Client: The target is an AB hydrolase-1 domain-containing protein from the grass family: MSVALAAEELPEKVAAAVFVAAFMPDCASPRPSVIDKLPWLDWMDSVRDEEHAPPSVKLGTELMRRKFYQLSPEEDFTLAQSLVRVGSSYVDDMRRRPPFSEARYGAARKVYVVCGQDQAIVEAYQRRMIADCPVAEVREIAGADHMAMFSAPAALAGHLADVANTYA

The starting minibinder is: MKNPKNQKEFFKYMLEKVKEQLVKLGFNVDVPDPPDDFYDYLFDGIIIITPEKRNDPEIIKLLEKYGGMYIS

The two are predicted to dock like this:
Amino acid sequence: MSVALAAEELPEKVAAAVFVAAFMPDCASPRPSVIDKLPWLDWMDSVRDEEHAPPSVKLGTELMRRKFYQLSPEEDFTLAQSLVRVGSSYVDDMRRRPPFSEARYGAARKVYVVCGQDQAIVEAYQRRMIADCPVAEVREIAGADHMAMFSAPAALAGHLADVANTYA
Amino acid sequence: MKNPKNQKEFFKYMLEKVKEQLVKLGFNVDVPDPPDDFYDYLFDGIIIITPEKRNDPEIIKLLEKYGGMYIS
Repeated sequence: MSVALAAEELPEKVAAAVFVAAFMPDCASPRPSVIDKLPWLDWMDSVRDEEHAPPSVKLGTELMRRKFYQLSPEEDFTLAQSLVRVGSSYVDDMRRRPPFSEARYGAARKVYVVCGQDQAIVEAYQRRMIADCPVAEVREIAGADHMAMFSAPAALAGHLADVANTYA
Repeated sequence: MKNPKNQKEFFKYMLEKVKEQLVKLGFNVDVPDPPDDFYDYLFDGIIIITPEKRNDPEIIKLLEKYGGMYIS
């Protein structure tokens, strides 16, 4: 949620916050609600530790291959898999904070880039988040997986360039 | 970054894929070094700023804090 956090902290300096197949919170719910409500993620061979603070996860190879990188070049997937480590989510920190502010994050200009082949955050859920948090513009990459910088780099850059030319 | 050796460098490798394409289109793209802690190194999007704010120290500090990228 780095884009949302930036828009909350300095909304007056952001011409547009662009979400790319990402969790996009609303102002009505606890900050991590969009993560908690993701309905179709099977964690597969991932290793999760919810017994320690902060909770941690290491993404499994099959989860990464099938849900995140399934349309990405093999070289990029192989690097990602070989370098993955145990990470912690900042979800607990966000849960202790008030919801995102209507006057700050809520008022920031948002653009959502939908990745049509994302199997981690499926398109239907991306569109549900857009319905709950209306944006200035919706753009689409029908053939991108979750990692659009790898699976559809030219299309992603084209959308980002158009947004920059429109709102900067 | 052509040969990342750890997850932090791989995160930068991801952002450099975006940067390479945008620089070809004539944009200035800044990718600060991501933080060293255990927080997720995830690409979730980009911040668009106006060109006159490119060197704004508050924006630079913000992106260092959250590991983001921006274009102007």

Where do they meet?

Consultant: The binder's first helix lies against the target's Leu79, Leu83, Met149, Phe150 and the helix carrying Ala157. A binder strand pairs with target residues Ala15 to Val18, and its second helix meets the target's Glu9 and Lys13. Every structure and binding outcome here is computed rather than measured.

Client: In the binder, how does tyrosine in place of both Leu22 and Phe43 alter recognition of the target?

Consultant: Predicted recognition worsens. Tyr22, in the first helix, keeps leucine's contacts with the target's Ala157, Leu160 and Ala161 and adds a backbone hydrogen bond, while loop residue 43 loses the target's Val20. Polar hydroxyls may suit these nonpolar surfaces poorly, though either swap could be responsible.

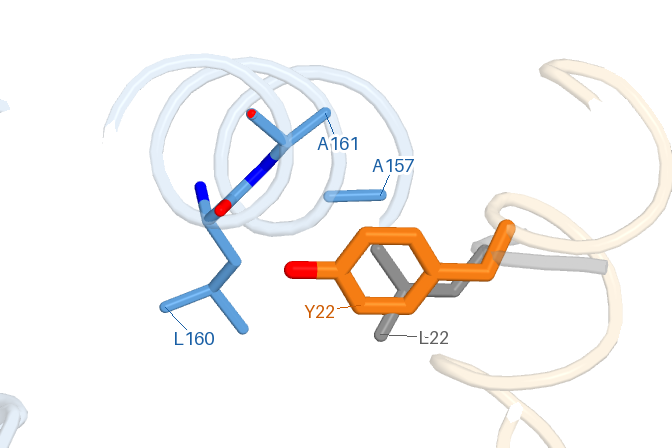
Tyrosine in place of Leu22 by target Ala157, Leu160 and Ala161, with the old side chain gray, the new orange and the target blue. Throughout, dashed lines are the polar contacts of just the one model drawn; only those that persist from model to model count as bonds in the text.

Client: How would engagement change with tyrosine in place of Phe10 and Leu62, glutamate in place of Met14 and alanine in place of Tyr66?

Consultant: Modelled engagement is about the same. Both tyrosines keep the old packing and add hydrogen bonds to the target's backbone, but Ala66 gives up the bond to the target's Glu9. Gains and losses may cancel.

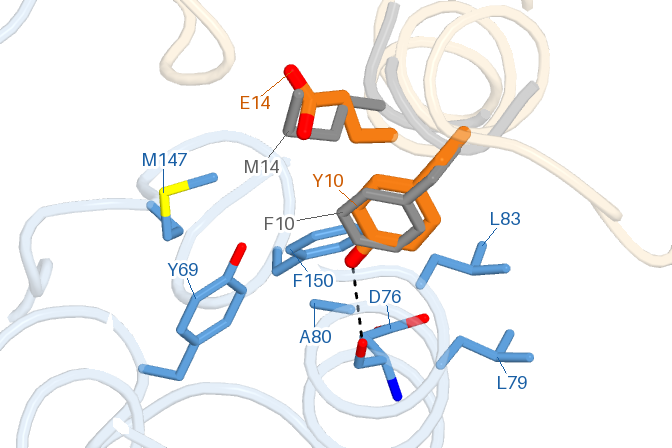
Tyrosine in place of Phe10 and glutamate in place of Met14, near target Asp76, Leu79 and Phe150.

Client: Would isoleucine in place of Gln21 and serine in place of Asp40 leave it binding any differently?

Consultant: Yes, more strongly by prediction, and this becomes the running best. Helix position 21 shifts from the target's Pro153 to Ala154 while keeping Ala157, a nonpolar patch that plausibly prefers isoleucine to an amide. Position 40 has no steady contact either way, but its share can't be separated.

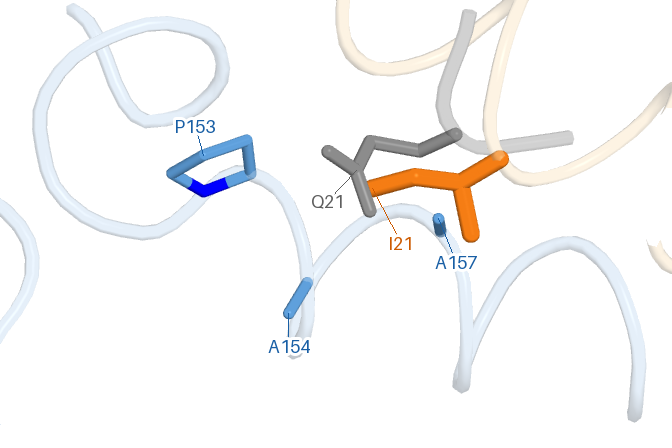
Isoleucine in place of Gln21, beside target Pro153, Ala154 and Ala157.

Client: What's the likely effect of valine in place of Pro4 and Ile49, leucine in place of Ile21 and glutamate in place of Leu42?

Consultant: Likely a loss in binding. Val4 lacks proline's contact with the target's Leu83, and Leu21 trades the target's Ala154 for Pro153. Positions 42 and 49 hardly reach the target, so poorer fit at 4 or 21 is a reasonable guess.

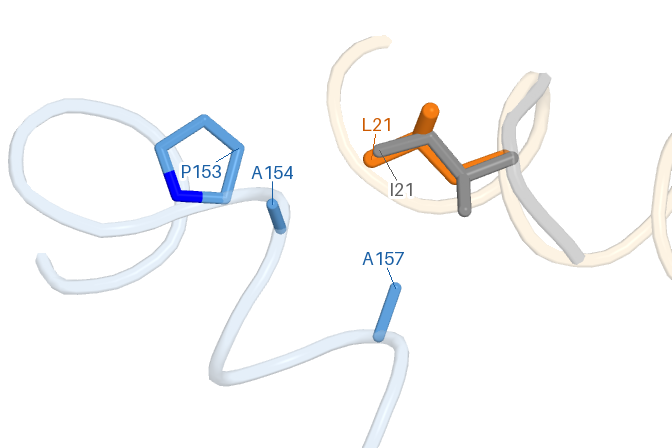
Leucine in place of Ile21, beside target Pro153, Ala154 and Ala157.

Client: Do phenylalanine in place of Leu22 and histidine in place of Leu42 make the association less stable?

Consultant: Yes, much less stable in the model. Phe22 touches the same target residues as leucine, and His42, in a previously unengaged loop position, bonds to the target's backbone at Val20, Ala21 and His146. Those contacts don't explain the drop, although a ring at 22 has again accompanied a loss, perhaps through crowding.

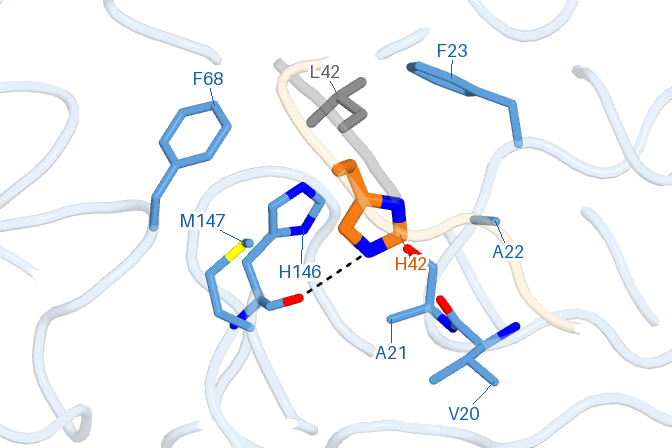
Histidine in place of Leu42, near target Val20, Ala21, Ala22 and His146.

Client: How does glutamate in place of both Gln7 and Tyr41 alter recognition?

Consultant: Predicted recognition is essentially unchanged. Glu7 loses glutamine's hydrogen bond to the target's Leu83 backbone. In the loop, Glu41 leaves the target's Val57 but reaches Phe68 and bonds to Tyr69, possibly compensating.

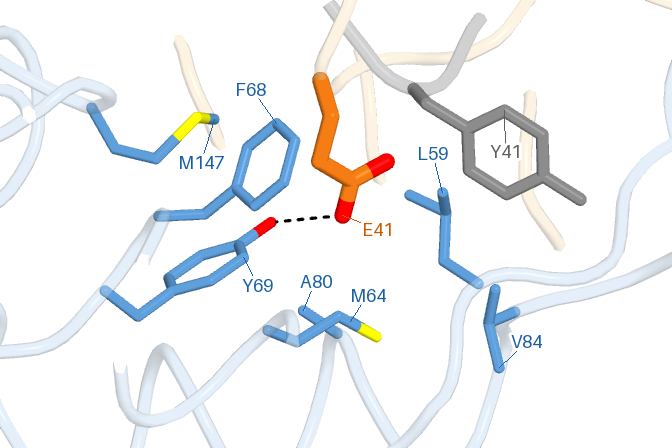
Glutamate in place of Tyr41, near target Leu59, Phe68 and Tyr69.

Client: What would tryptophan in place of Asn6 and leucine in place of Met14 do to engagement?

Consultant: They weaken the computed engagement. Trp6 settles against the target's Leu83, but the binder's Pro4 and Gln7 lose their hold there, as though displaced. Leu14 keeps the target's Met149 and Phe150 without reaching Met147. Either change could matter.

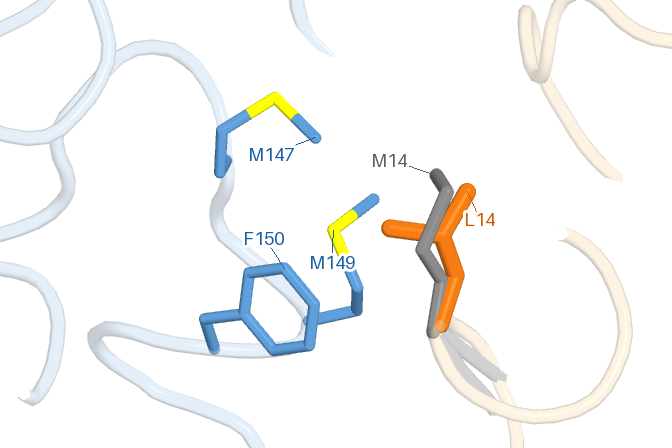
Leucine in place of Met14, beside target Met147, Met149 and Phe150.

Client: Would valine in place of Ile59 and alanine in place of Gly67 bind differently from the running best?

Consultant: No, essentially no differently, as modelled. The shorter Val59, in the second helix, still rests against the target's Lys13, and position 67 only grazes the target's Ser2 either way.

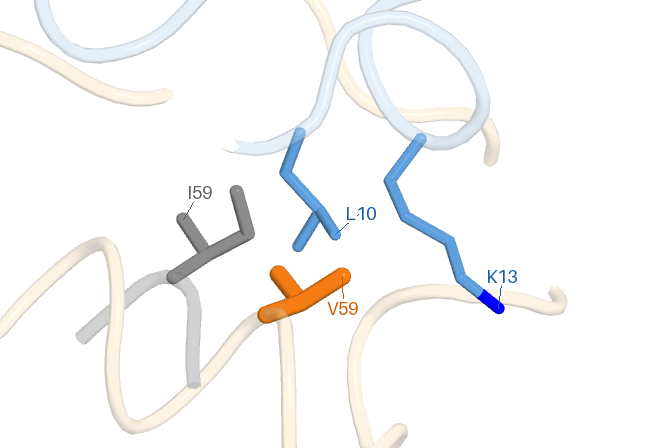
Valine in place of Ile59, near target Leu10 and Lys13.

Client: What's the likely effect of glutamate in place of Gln7 and arginine in place of Lys53?

Consultant: Likely no real change. Glu7 exchanges the bond to the target's Leu83 backbone for a salt bridge with Arg85, and Arg53 leans on the target's Lys13 as lysine does. Exposed salt bridges often add little, because water competes for both charges.

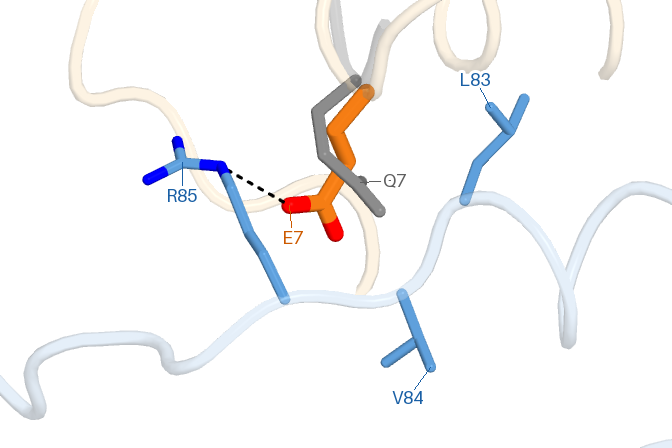
Glutamate in place of Gln7, near target Leu83, Val84 and Arg85.

Client: Do glutamate in place of Leu42 and glycine in place of Asp44 destabilise the complex?

Consultant: No, predicted stability is about the same. Glu42 only brushes the target. Gly44 loses aspartate's bonds to the target's Met1 and Ser2 but pairs backbone to backbone with Val20, so the aspartate side chain seems dispensable here.

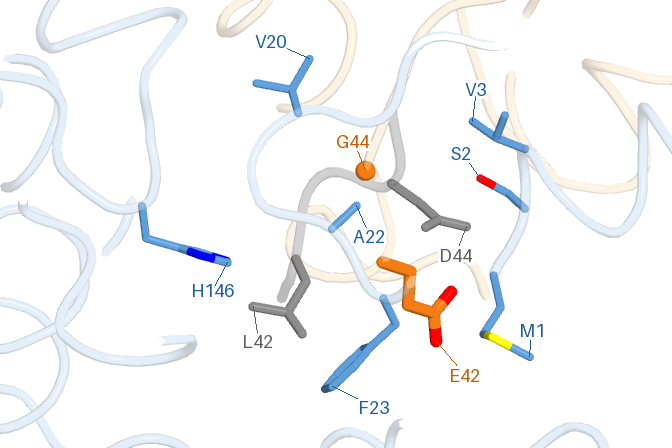
Glycine in place of Asp44 and glutamate in place of Leu42, near target Met1, Ser2 and Val20.

Client: How does lysine in place of both Pro4 and Leu42 alter recognition?

Consultant: Recognition worsens in the prediction. Lys4 abandons the target's Leu79 and Leu83. Lys42 reaches the target's Val20, Ala21, His146 and Met147, while the binder's Met14 loses Met147 and Met149. Polar contacts may be a poor exchange for that nonpolar packing.

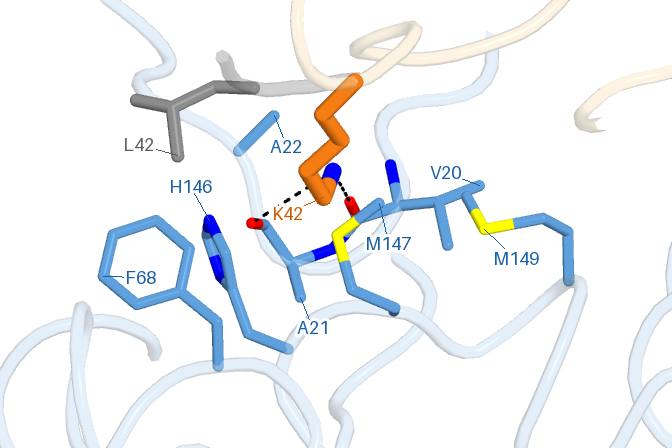
Lysine in place of Leu42, near target Val20, Ala21, His146 and Met147.

Client: How would engagement change with asparagine in place of Lys5, threonine in place of Ile49, tyrosine in place of Leu62 and arginine in place of Gly67?

Consultant: Modelled engagement weakens sharply. Thr49 and Tyr62 gain hydrogen bonds to the target's backbone at Lys13 and Ala6, while positions 5 and 67 stay peripheral. Elsewhere, the binder's Tyr39 loses the target's Arg85, and its Met14 loses Met147. Tyr62 also appears in an earlier neutral variant, and the contacts identify no clear cause.

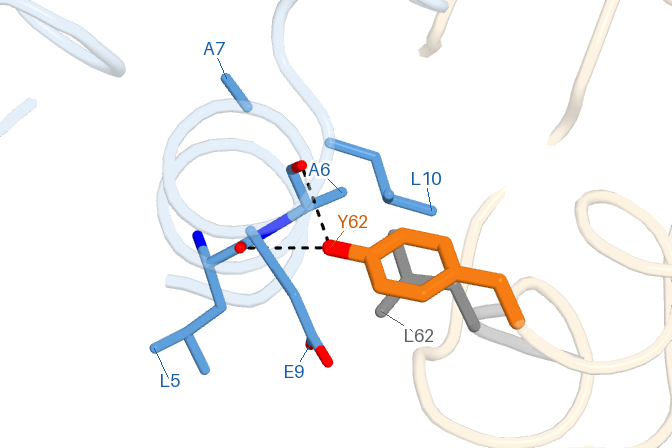
Tyrosine in place of Leu62, beside target Ala6, Glu9 and Leu10.

Client: Would binding differ with glutamate in place of Gln7, alanine in place of Thr50, arginine in place of Lys53 and methionine in place of Leu63?

Consultant: Yes, it is predicted to be stronger, and all four swaps join the running best. Glu7 lies against the target's Arg85, and Arg53 stays by the like-charged Lys13. That pair alone changes little, which points to Ala50, Met63 or the combination. Neither of those residues makes steady target contact, but the binder's Ile47 gains the target's Val3 and Ala17, and its Ile48 gains Ala15. The strand may sit better, though similar gains accompany the neutral Val59 variant.

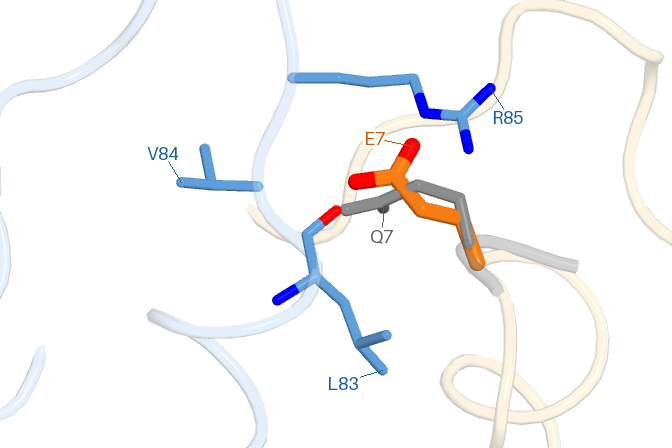
Glutamate in place of Gln7, beside target Leu83, Val84 and Arg85.

Client: What's the likely effect of aspartate in place of Ser40, serine in place of Ile46, and leucine in place of Glu58 and Met69?

Consultant: Likely a large loss in binding. Ile46 pairs with the target's Val18 backbone and covers Leu160; Ser46 does neither, and the binder's Ile47 takes over the pairing. That suggests a slipped strand, consistent with serine's weaker strand preference and small size. Leu58 also forfeits the salt bridge to the target's Lys13, so blame may be shared. Positions 40 and 69 make little or no contact.

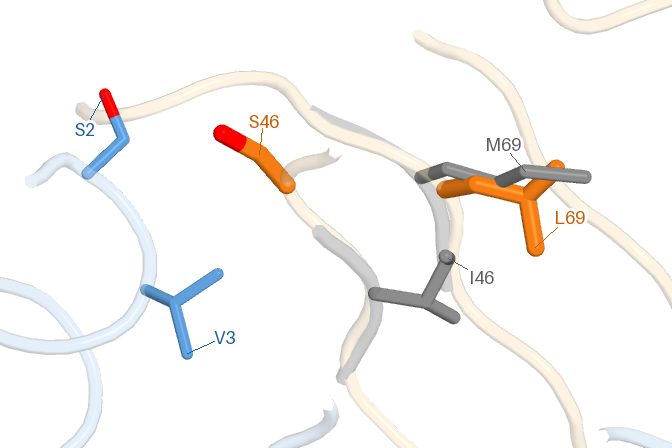
Serine in place of Ile46 and leucine in place of Met69, with target Ser2 and Val3 and the old binder laid onto the new pose.

Client: Is the association less stable with glutamate in place of Asp37, valine in place of Arg53, arginine in place of Lys65 and leucine in place of Ile71?

Consultant: No, computed stability is about the same. Glu37 still meets the target's Tyr90, Arg65 keeps the salt bridge to Glu9, and Leu71 adds the target's Ala164 to Leu160. Val53 largely withdraws from the target's Lys13. Three of these swaps conserve chemistry, which may explain the tolerance.

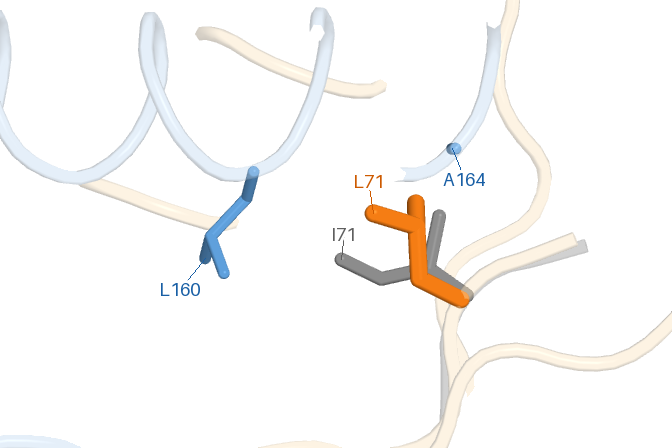
Leucine in place of Ile71, beside target Leu160 and Ala164.

Client: How do glutamate in place of Lys17 and valine in place of Ile48 alter recognition?

Consultant: Predicted recognition is effectively unchanged. Position 17 touches the target's Pro153 with either charge. Val48 loses side-chain contact with the target's Ala15 and Val18 but preserves the backbone pairing with Ala15 and Ala16, which may matter more.

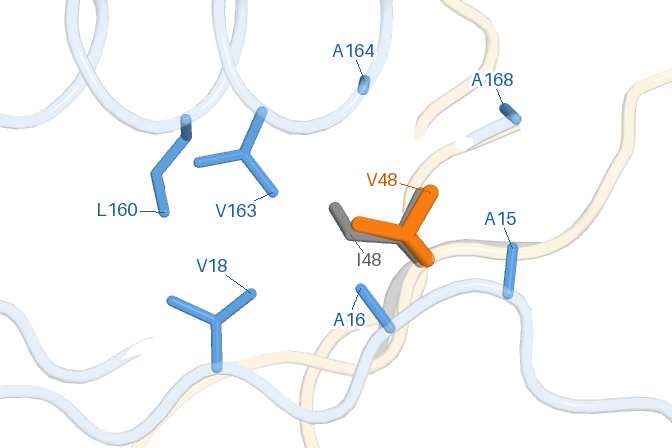
Valine in place of Ile48, near target Ala15, Ala16, Val18 and Ala164.

Client: Which design comes out best overall?

Consultant: The one carrying Glu7, Ile21, Ser40, Ala50, Arg53 and Met63, predicted to bind far better than the start: MKNPKNEKEFFKYMLEKVKEILVKLGFNVDVPDPPDDFYSYLFDGIIIIAPERRNDPEIIKLMEKYGGMYIS

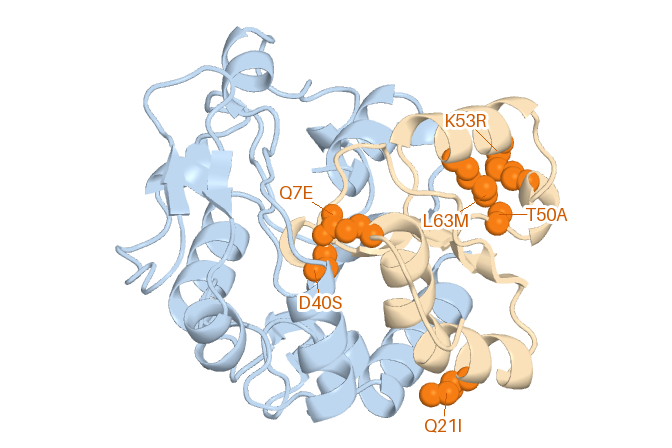
The final complex, with the target pale blue, the binder pale orange and side chains that differ from the start as orange spheres.

Client: So what does this target want from a binder?

Consultant: The predictions favor a nonpolar helix face and a well-paired strand. Binder Pro4 and Phe10 cover the target's Leu79 and Leu83, Met14 and Val18 meet its Met149, and Ile21 and Leu22 fit its alanine-rich helix. The strand favors branched hydrophobic residues: isoleucine at 46 and 47, and isoleucine or valine at 48. Binder Glu58 and a positive residue at 65 complement the target's Lys13 and Glu9, while positions 7, 17 and 53 look tolerant.

The predictions lean against rings at 22, replacing Pro4, a small polar residue at 46, and histidine or lysine at 42, although each comes bundled with other swaps. Extra hydrogen bonds repeatedly bring no predicted gain, so preserving nonpolar fit and strand pairing looks the better priority.